# The interface between a minibinder and ribosomal silencing factor RsfS

A tryptophan on a β-strand, flanked by leucines and tyrosines, marked the site studied here on ribosomal silencing factor RsfS from Acidobacteriota. Acidic residues and an arginine bordered this largely nonpolar surface. Both the structures and the binding outcomes below were predicted by computation, not measured.

Target sequence: MDAEIFSRLQKVVAAMEAKKAYHLLALDVSGKTSIADAFVLCSVASSRQAQAVADEVDRVLAQAGVHALSVEGYLHGTWILMDYGDFVLHIFQEDRREYYGLERLWGDAPDITAALRPPQSL

Starting minibinder, 75 residues: MTEEEFIDFAGPEARTMVQVVIEQAKAISNGNYTLTADSDTKGTLKAGDLELVVDKSKKEVTLKYKDNTEIFELP

Predicted structure:
């Protein structure tokens, strides 16, 4: 995975955690779909929290000069997609995530979630 | 209607969500999904219990799976 993409994904994970998103899952989908090289999924409890996660990711990446190509579903906040080209973020209300089960589609993809978190305690 | 035609029909503000849903449709239907041009402003994807409708006259994309509906607004 490109080091710049990896660095940006680390910022995404930090922003998601800062807004109390949970069940974070980052998948390396390169070679499995043409949509992106990585998907990052997280769960929230409300549409307001989904919007807050999206806003924080936008703020953090914009500080590094990185902007989404599109943000879809923001208004309703049940499933927000943030497309950055090389990676796509999925912010779900938890019951919608389980219901649609999108991570099953790429269940064979490498799970890179742990690699995106800084080592804090061993 | 082809996959590329359906994606282009949906437009830039819904491309990513439509692409993701097409991938889901392929998986759950083992490739037996349909893309239909209902009119000049409306297109439908169906795959088993999954249905996605792009309705440009209503400026909405509606995703239905069993008992749940998601709505994505178009500009």
């Amino acid at each position: 995975m490109d080091a710049e993409i990896f660095s940006r994904l680390q910022k995404v994970v930090a922003a998601m955690e800062a807004k109390k998103a949970y069940h974070l899952l980052a998948l390396d989908v390169s070679g499995k779909t043409s949509i992106a090289d990585a998907f990052v999924l997280c769960s929230v409890a409300s549409s307001r929290q989904a919007q807050a996660v999206a806003d924080e990711v936008d703020r953090v990446l914009a500080q590094a000069g990185v902007h989404a190509l599109s943000v879809e579903g923001y208004l309703h906040g049940t499933w927000i997609l943030m497309d950055y080209g090389d990676f796509v973020l999925h912010i779900f209300q938890e019951d919608r995530r389980e219901y649609y089960g999108l991570e099953r589609l790429w269940g064979d993809a490498p799970d890179i979630t742990a690699a995106l978190r800084p080592p804090q305690s061993l | 209607m082809t996959e590329e035609e359906f994606i282009d029909f949906a437009g830039p503000e819904a491309r990513t969500m439509v692409q993701v849903v097409i991938e889901q449709a392929k998986a759950i239907s083992n490739g037996n999904y349909t893309l239909t041009a209902d009119s000049d402003t409306k297109g439908t994807l169906k795959a088993g219990d999954l249905e996605l409708v792009v309705d440009k006259s209503k400026k909405e994309v509606t995703l239905k799976y069993k008992d749940n509906t998601e709505i994505f607004e178009l500009p």

The binder met the target mainly through its second helix and its fourth and fifth strands, which converged on that tryptophan, W79. Each step made one or more substitutions in the parent, meaning the best design up to that point.

## The binder's C-terminal strands

The first step, P75R at the binder's C-terminus, left predicted affinity essentially unchanged. Neither proline nor arginine made a lasting contact with the target, and the starting design remained the parent.

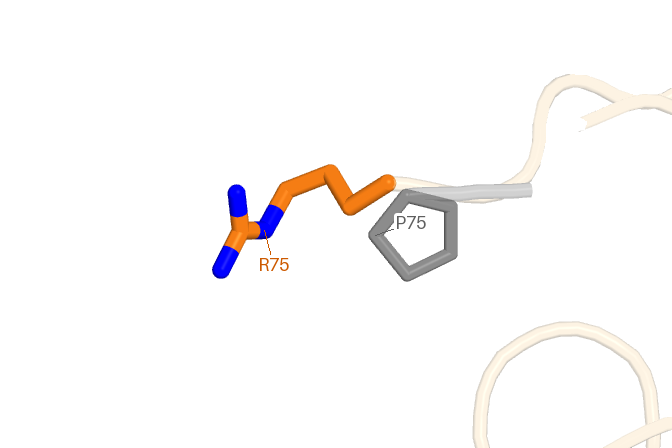
P75R, with the old side chain in gray and the new in orange; target residues, blue in the close-ups, are too distant to appear here. The close-ups each come from a single predicted structure, whose polar contacts are dashed; the text goes by what most predictions agree on, which may be fewer bonds.

E70L, in the fifth strand, was predicted to destabilize the complex severely. The glutamate had formed a salt bridge with target R96, hydrogen-bonded to T78 and rested against Y100. Leucine lay against target W79 and F92 instead, and binder Y65 lost its packing on target Y99. The new nonpolar contacts apparently could not replace a charge matched to this polar rim, and the glutamate was retained.

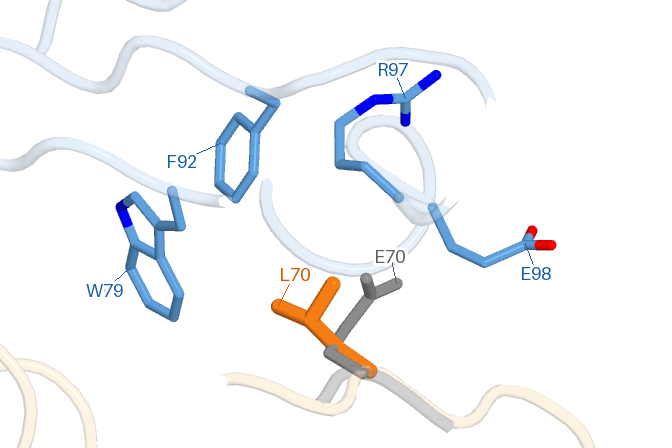
E70L with target W79, F92, R97 and E98, the old binder superimposed on the new pose.

With V61A, in the fourth strand, predicted affinity increased. Neither residue had a steady hold on the target, but binder N68 now packed against target R96, and the backbone of binder T69 hydrogen-bonded to the same arginine. The smaller side chain may have let the neighbouring strand settle closer to the target. This variant became the parent.

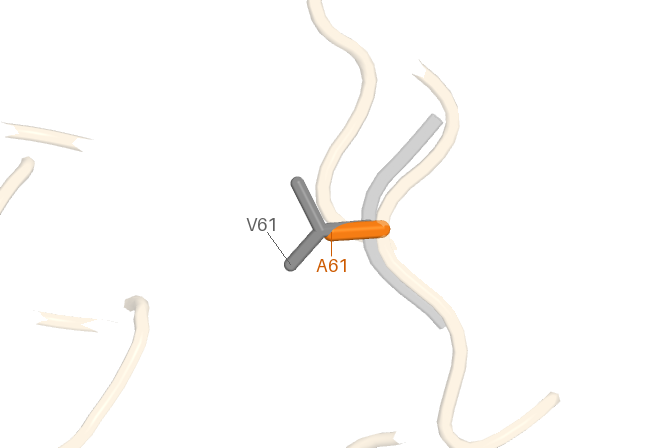
V61A, with no target residue near enough to be drawn.

I71T, in the fifth strand, sharply decreased predicted affinity and was discarded. Isoleucine had packed against target H76, whereas threonine reached it through a backbone hydrogen bond. Binder M17 gained contacts, but binder V20 parted from target L102, and binder L63 from target W79. Nonpolar contact with the histidine ring may have helped to seat the whole binder.

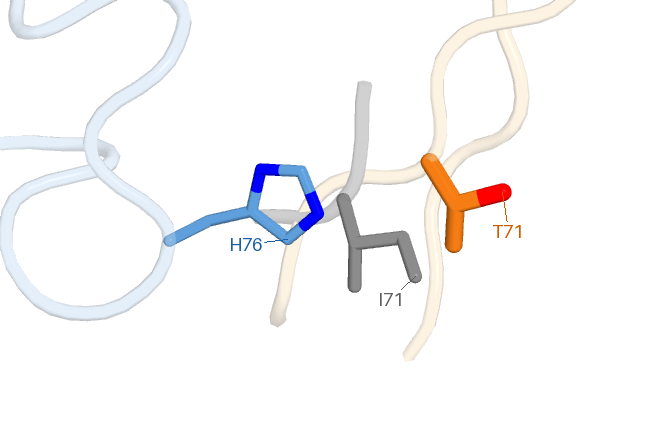
I71T beside target H76.

## The acidic patch and the rim of the site

T16R, in the second helix, was predicted to destabilize the complex greatly. Threonine had hydrogen-bonded to target E72 and D83 and packed against V88, whereas the arginine variant could not be placed reliably on the target. Although a positive charge might seem suited to these acids, the long side chain probably did not fit where a small hydroxyl group had. The parent was kept.

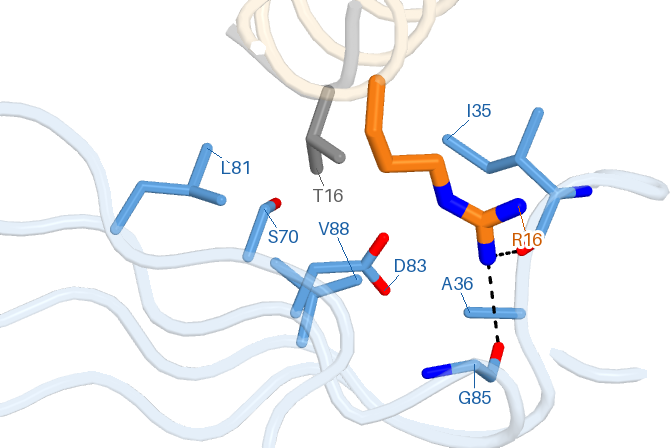
T16R among target residues including I35, L81, D83 and V88.

Predicted affinity also decreased steeply with I71Q, in the fifth strand. Glutamine only grazed target H76, and binder E70 lost a hydrogen bond to target Y100. Together with the threonine result, this suggested that polar side chains were poor replacements for isoleucine against the histidine, and I71 stayed.

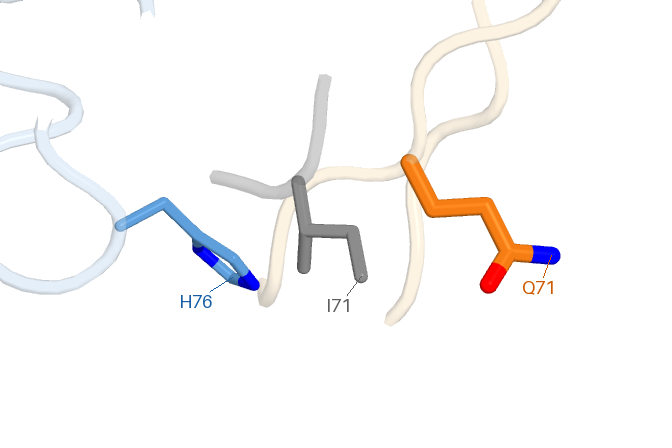
I71Q next to target H76.

## Around the central tryptophan

L63G/N68I, in the fourth and fifth strands, brought a large decrease in predicted affinity and was not carried forward. Binder L63 had covered target W79 and Y100, while binder N68 had hydrogen-bonded to target R96 and leaned on Y99. Both replacements merely brushed Y99, the binder shifted, and its T16 lost hold of target D83 and V88. Either the missing leucine bulk or the lost hydrogen bond could have been responsible.

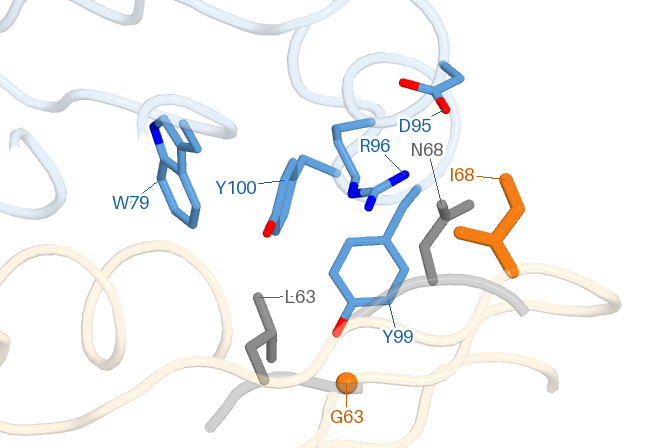
L63G/N68I with target W79, D95, R96, Y99 and Y100.

A14G/V20S, in the second helix and the loop before it, was predicted to be strongly destabilizing. Binder A14 had scarcely reached target E72, but binder V20 had sat against target W79 and L102. The variant had no dependable binding orientation and was dropped. Serine is poorly suited to such a nonpolar surface, and glycine can loosen a backbone, but this step could not separate the two effects.

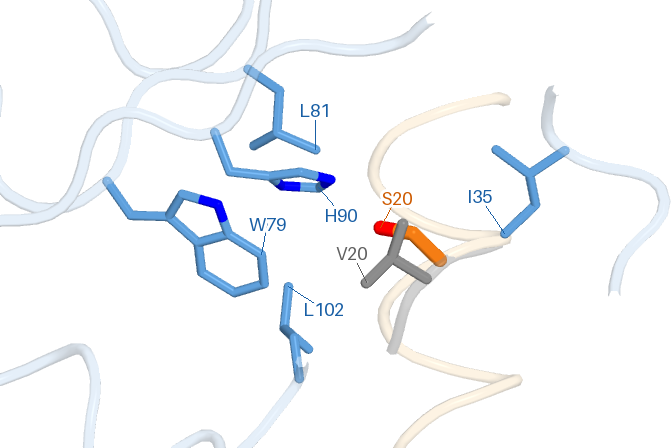
V20S with target I35, W79, L81, H90 and L102, the variant superimposed on the parent's pose.

F72W, in the fifth strand, markedly decreased predicted affinity. Phenylalanine had lain across target E72, G73, W79 and L81. Tryptophan kept only W79, adding a hydrogen bond to its backbone, while binder T16 lost a hydrogen bond to target E72 and binder T69 its bond to target R96. The larger ring probably fitted this space poorly, and phenylalanine was retained.

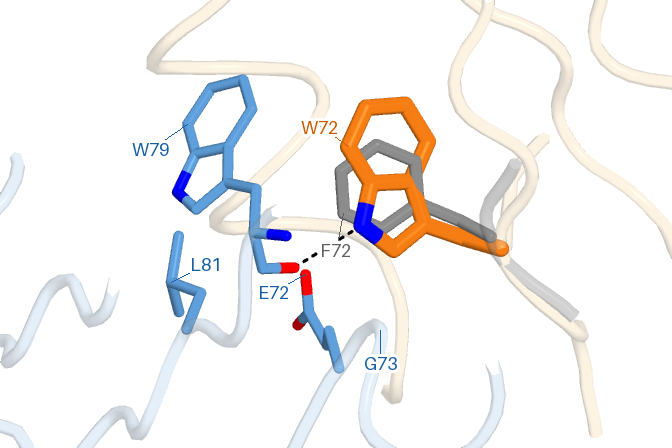
F72W against target E72, G73, W79 and L81.

## The second helix and its surroundings

E13H/V54I, in the loop before the second helix and in the third strand, was predicted to stabilize the complex. Histidine, like glutamate before it, only skimmed target E72, and position 54 had no persistent target contact in either form. The contacts therefore did not explain the gain. Reduced charge repulsion and better packing within the binder were both possible, and the two substitutions entered the parent together.

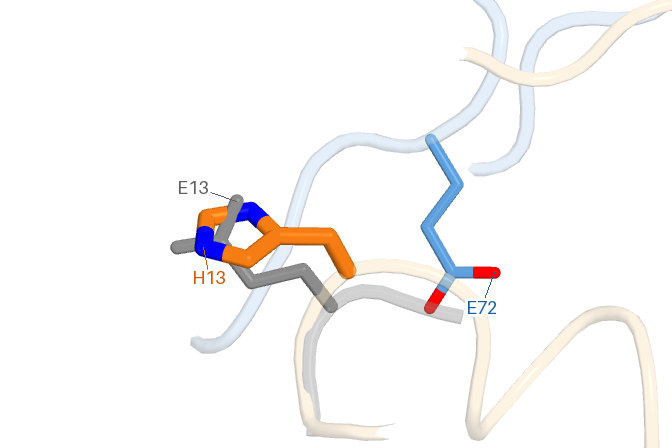
E13H near target E72.

After Q19F, in the second helix, predicted affinity decreased substantially. Both side chains packed on target I35, and the only other change was a new hydrogen bond from the backbone of binder Y65 to target Y99. Nothing in these contacts accounted for the loss. The parent kept its glutamine.

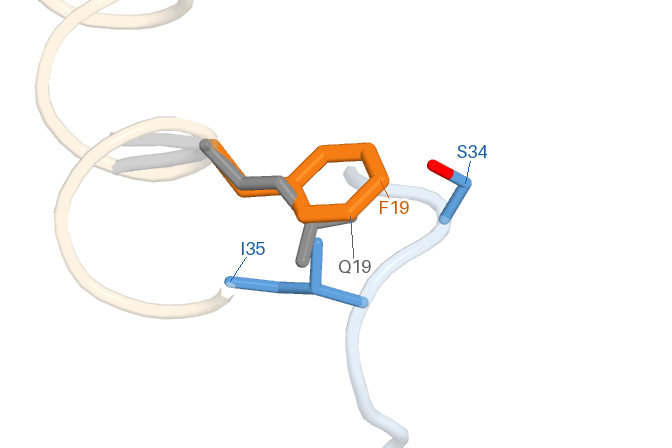
Q19F beside target S34 and I35.

Q24I, farther along the helix, increased predicted affinity. Glutamine had packed on target Y100 and hydrogen-bonded to its backbone. Isoleucine gave up that bond but kept the packing and extended it to target L102. Covering these hydrophobic side chains seemed to be worth more than the polar contact, and the variant became the parent.

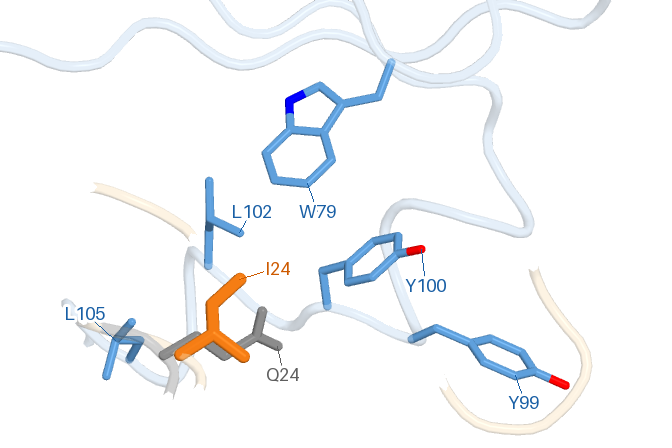
Q24I with target W79, Y99, Y100, L102 and L105.

## The face of the target's sheet

F72M, in the fifth strand, was predicted to destabilize the complex considerably and was set aside. Methionine still touched target G73 and W79 but no longer E72 or L81, and binder T69 again lost its backbone bond to target R96. Since both a larger ring and a flexible chain had fared badly, the site appeared to favor the particular size and flat shape of phenylalanine.

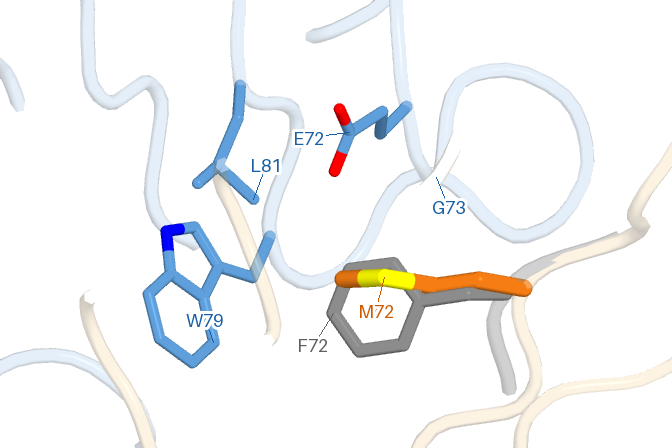
F72M against target E72, G73, W79 and L81.

T16K, in the second helix, caused a steep decrease in predicted affinity. Lysine formed a salt bridge with target D83 and hydrogen-bonded to the backbones of I35 and G85. However, the bonds from binder residues 16 and 17 to target E72 disappeared, and binder F72 came away from target L81. As with arginine, a complementary charge seemed unable to make up for threonine's close fit, so the parent stood.

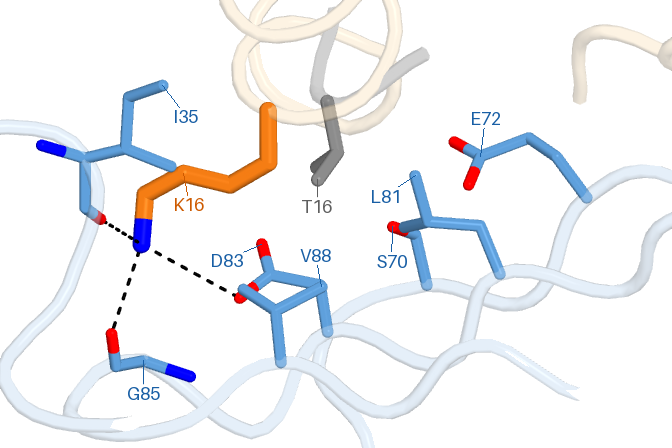
T16K among target residues including I35, E72, D83 and G85.

The helix pair T16V/I24H was predicted to destabilize the complex severely and was not adopted. Valine, similar in shape to threonine but without its hydroxyl, packed on target L81, D83 and V88 and made none of the former hydrogen bonds. Histidine kept contact with target L102 but lost Y100. Both changes were plausible liabilities, and neither was tested alone.

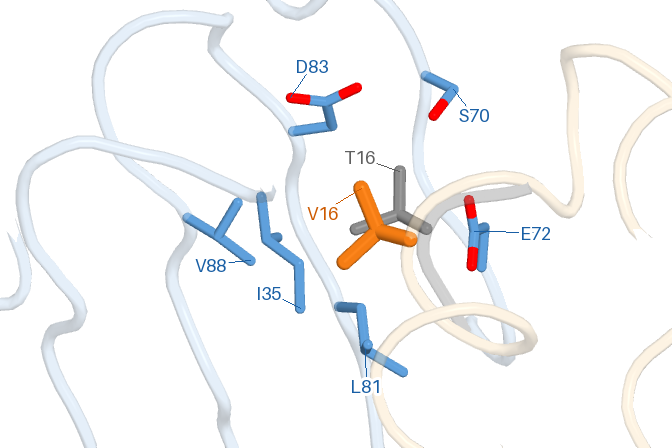
T16V with target residues including E72, L81, D83 and V88.

## The hydrophobic surface beside target L102

V20A, in the second helix, greatly decreased predicted affinity. Alanine still touched target W79 but fell short of L102, and binder E23 lost its packing against target W106. Removing two methyl groups probably left this hydrophobic space underfilled, a reading also consistent with the earlier serine variant. Valine was retained.

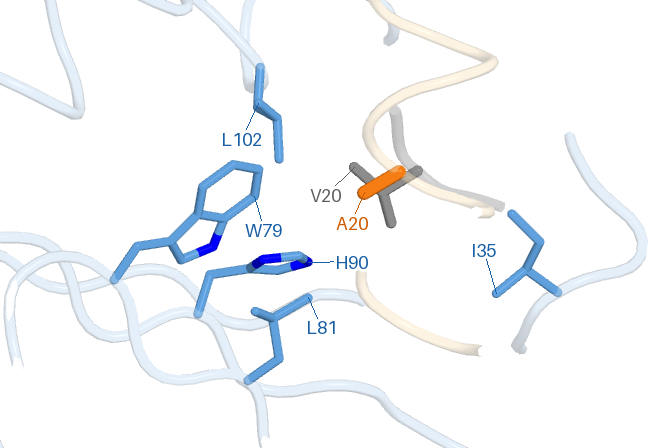
V20A with target I35, W79, L81, H90 and L102.

I24W, one helical turn away, made little difference to predicted affinity. Tryptophan kept target Y100 and L102 and also reached L105, while binder E23 traded its packing on target W106 for hydrogen bonds to T33 and W106 and contact with I35. Meanwhile, binder V20 lost target L102 and binder L63 lost target Y100. These gains and losses may have cancelled, and isoleucine remained.

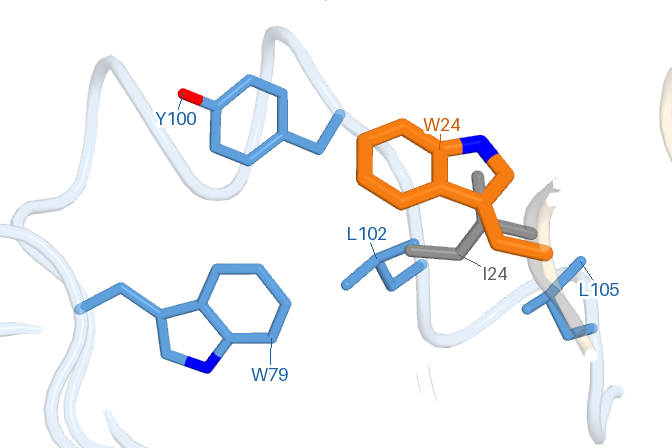
I24W with target W79, Y100, L102 and L105.

## The interface as a whole

The best design carried E13H/Q24I/V54I/V61A. Its predicted affinity was far higher than that of the starting design, and its interface was modelled with confidence.

Final sequence: MTEEEFIDFAGPHARTMVQVVIEIAKAISNGNYTLTADSDTKGTLKAGDLELVIDKSKKEATLKYKDNTEIFELP

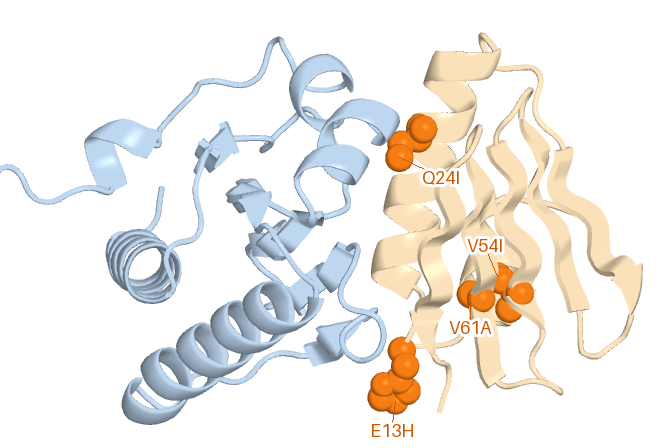
The final complex, with the target in pale blue, the binder in pale orange and the side chains that differ from the start as orange spheres.

The predictions favored a binder that covered target W79 and its neighbours with closely fitted hydrophobic side chains: valine at binder position 20, phenylalanine at 72 and, on the weaker evidence of a paired substitution, leucine at 63. Binder position 24, facing target Y100 and L102, did better with isoleucine than with glutamine and also tolerated tryptophan. Isoleucine was preferred at 71, against target H76.

Around this core, the predictions favored specific polar partners: threonine at binder position 16 for target E72 and D83, and glutamate at 70 for target R96 and T78. They disfavored long basic side chains at binder position 16, phenylalanine at 19, a smaller residue at 20, leucine at 70, polar residues at 71, and a bulkier or more flexible side chain at 72. Apart from position 24, predicted affinity increased only through substitutions at the margin of the interface or outside it, which left these central side chains in place.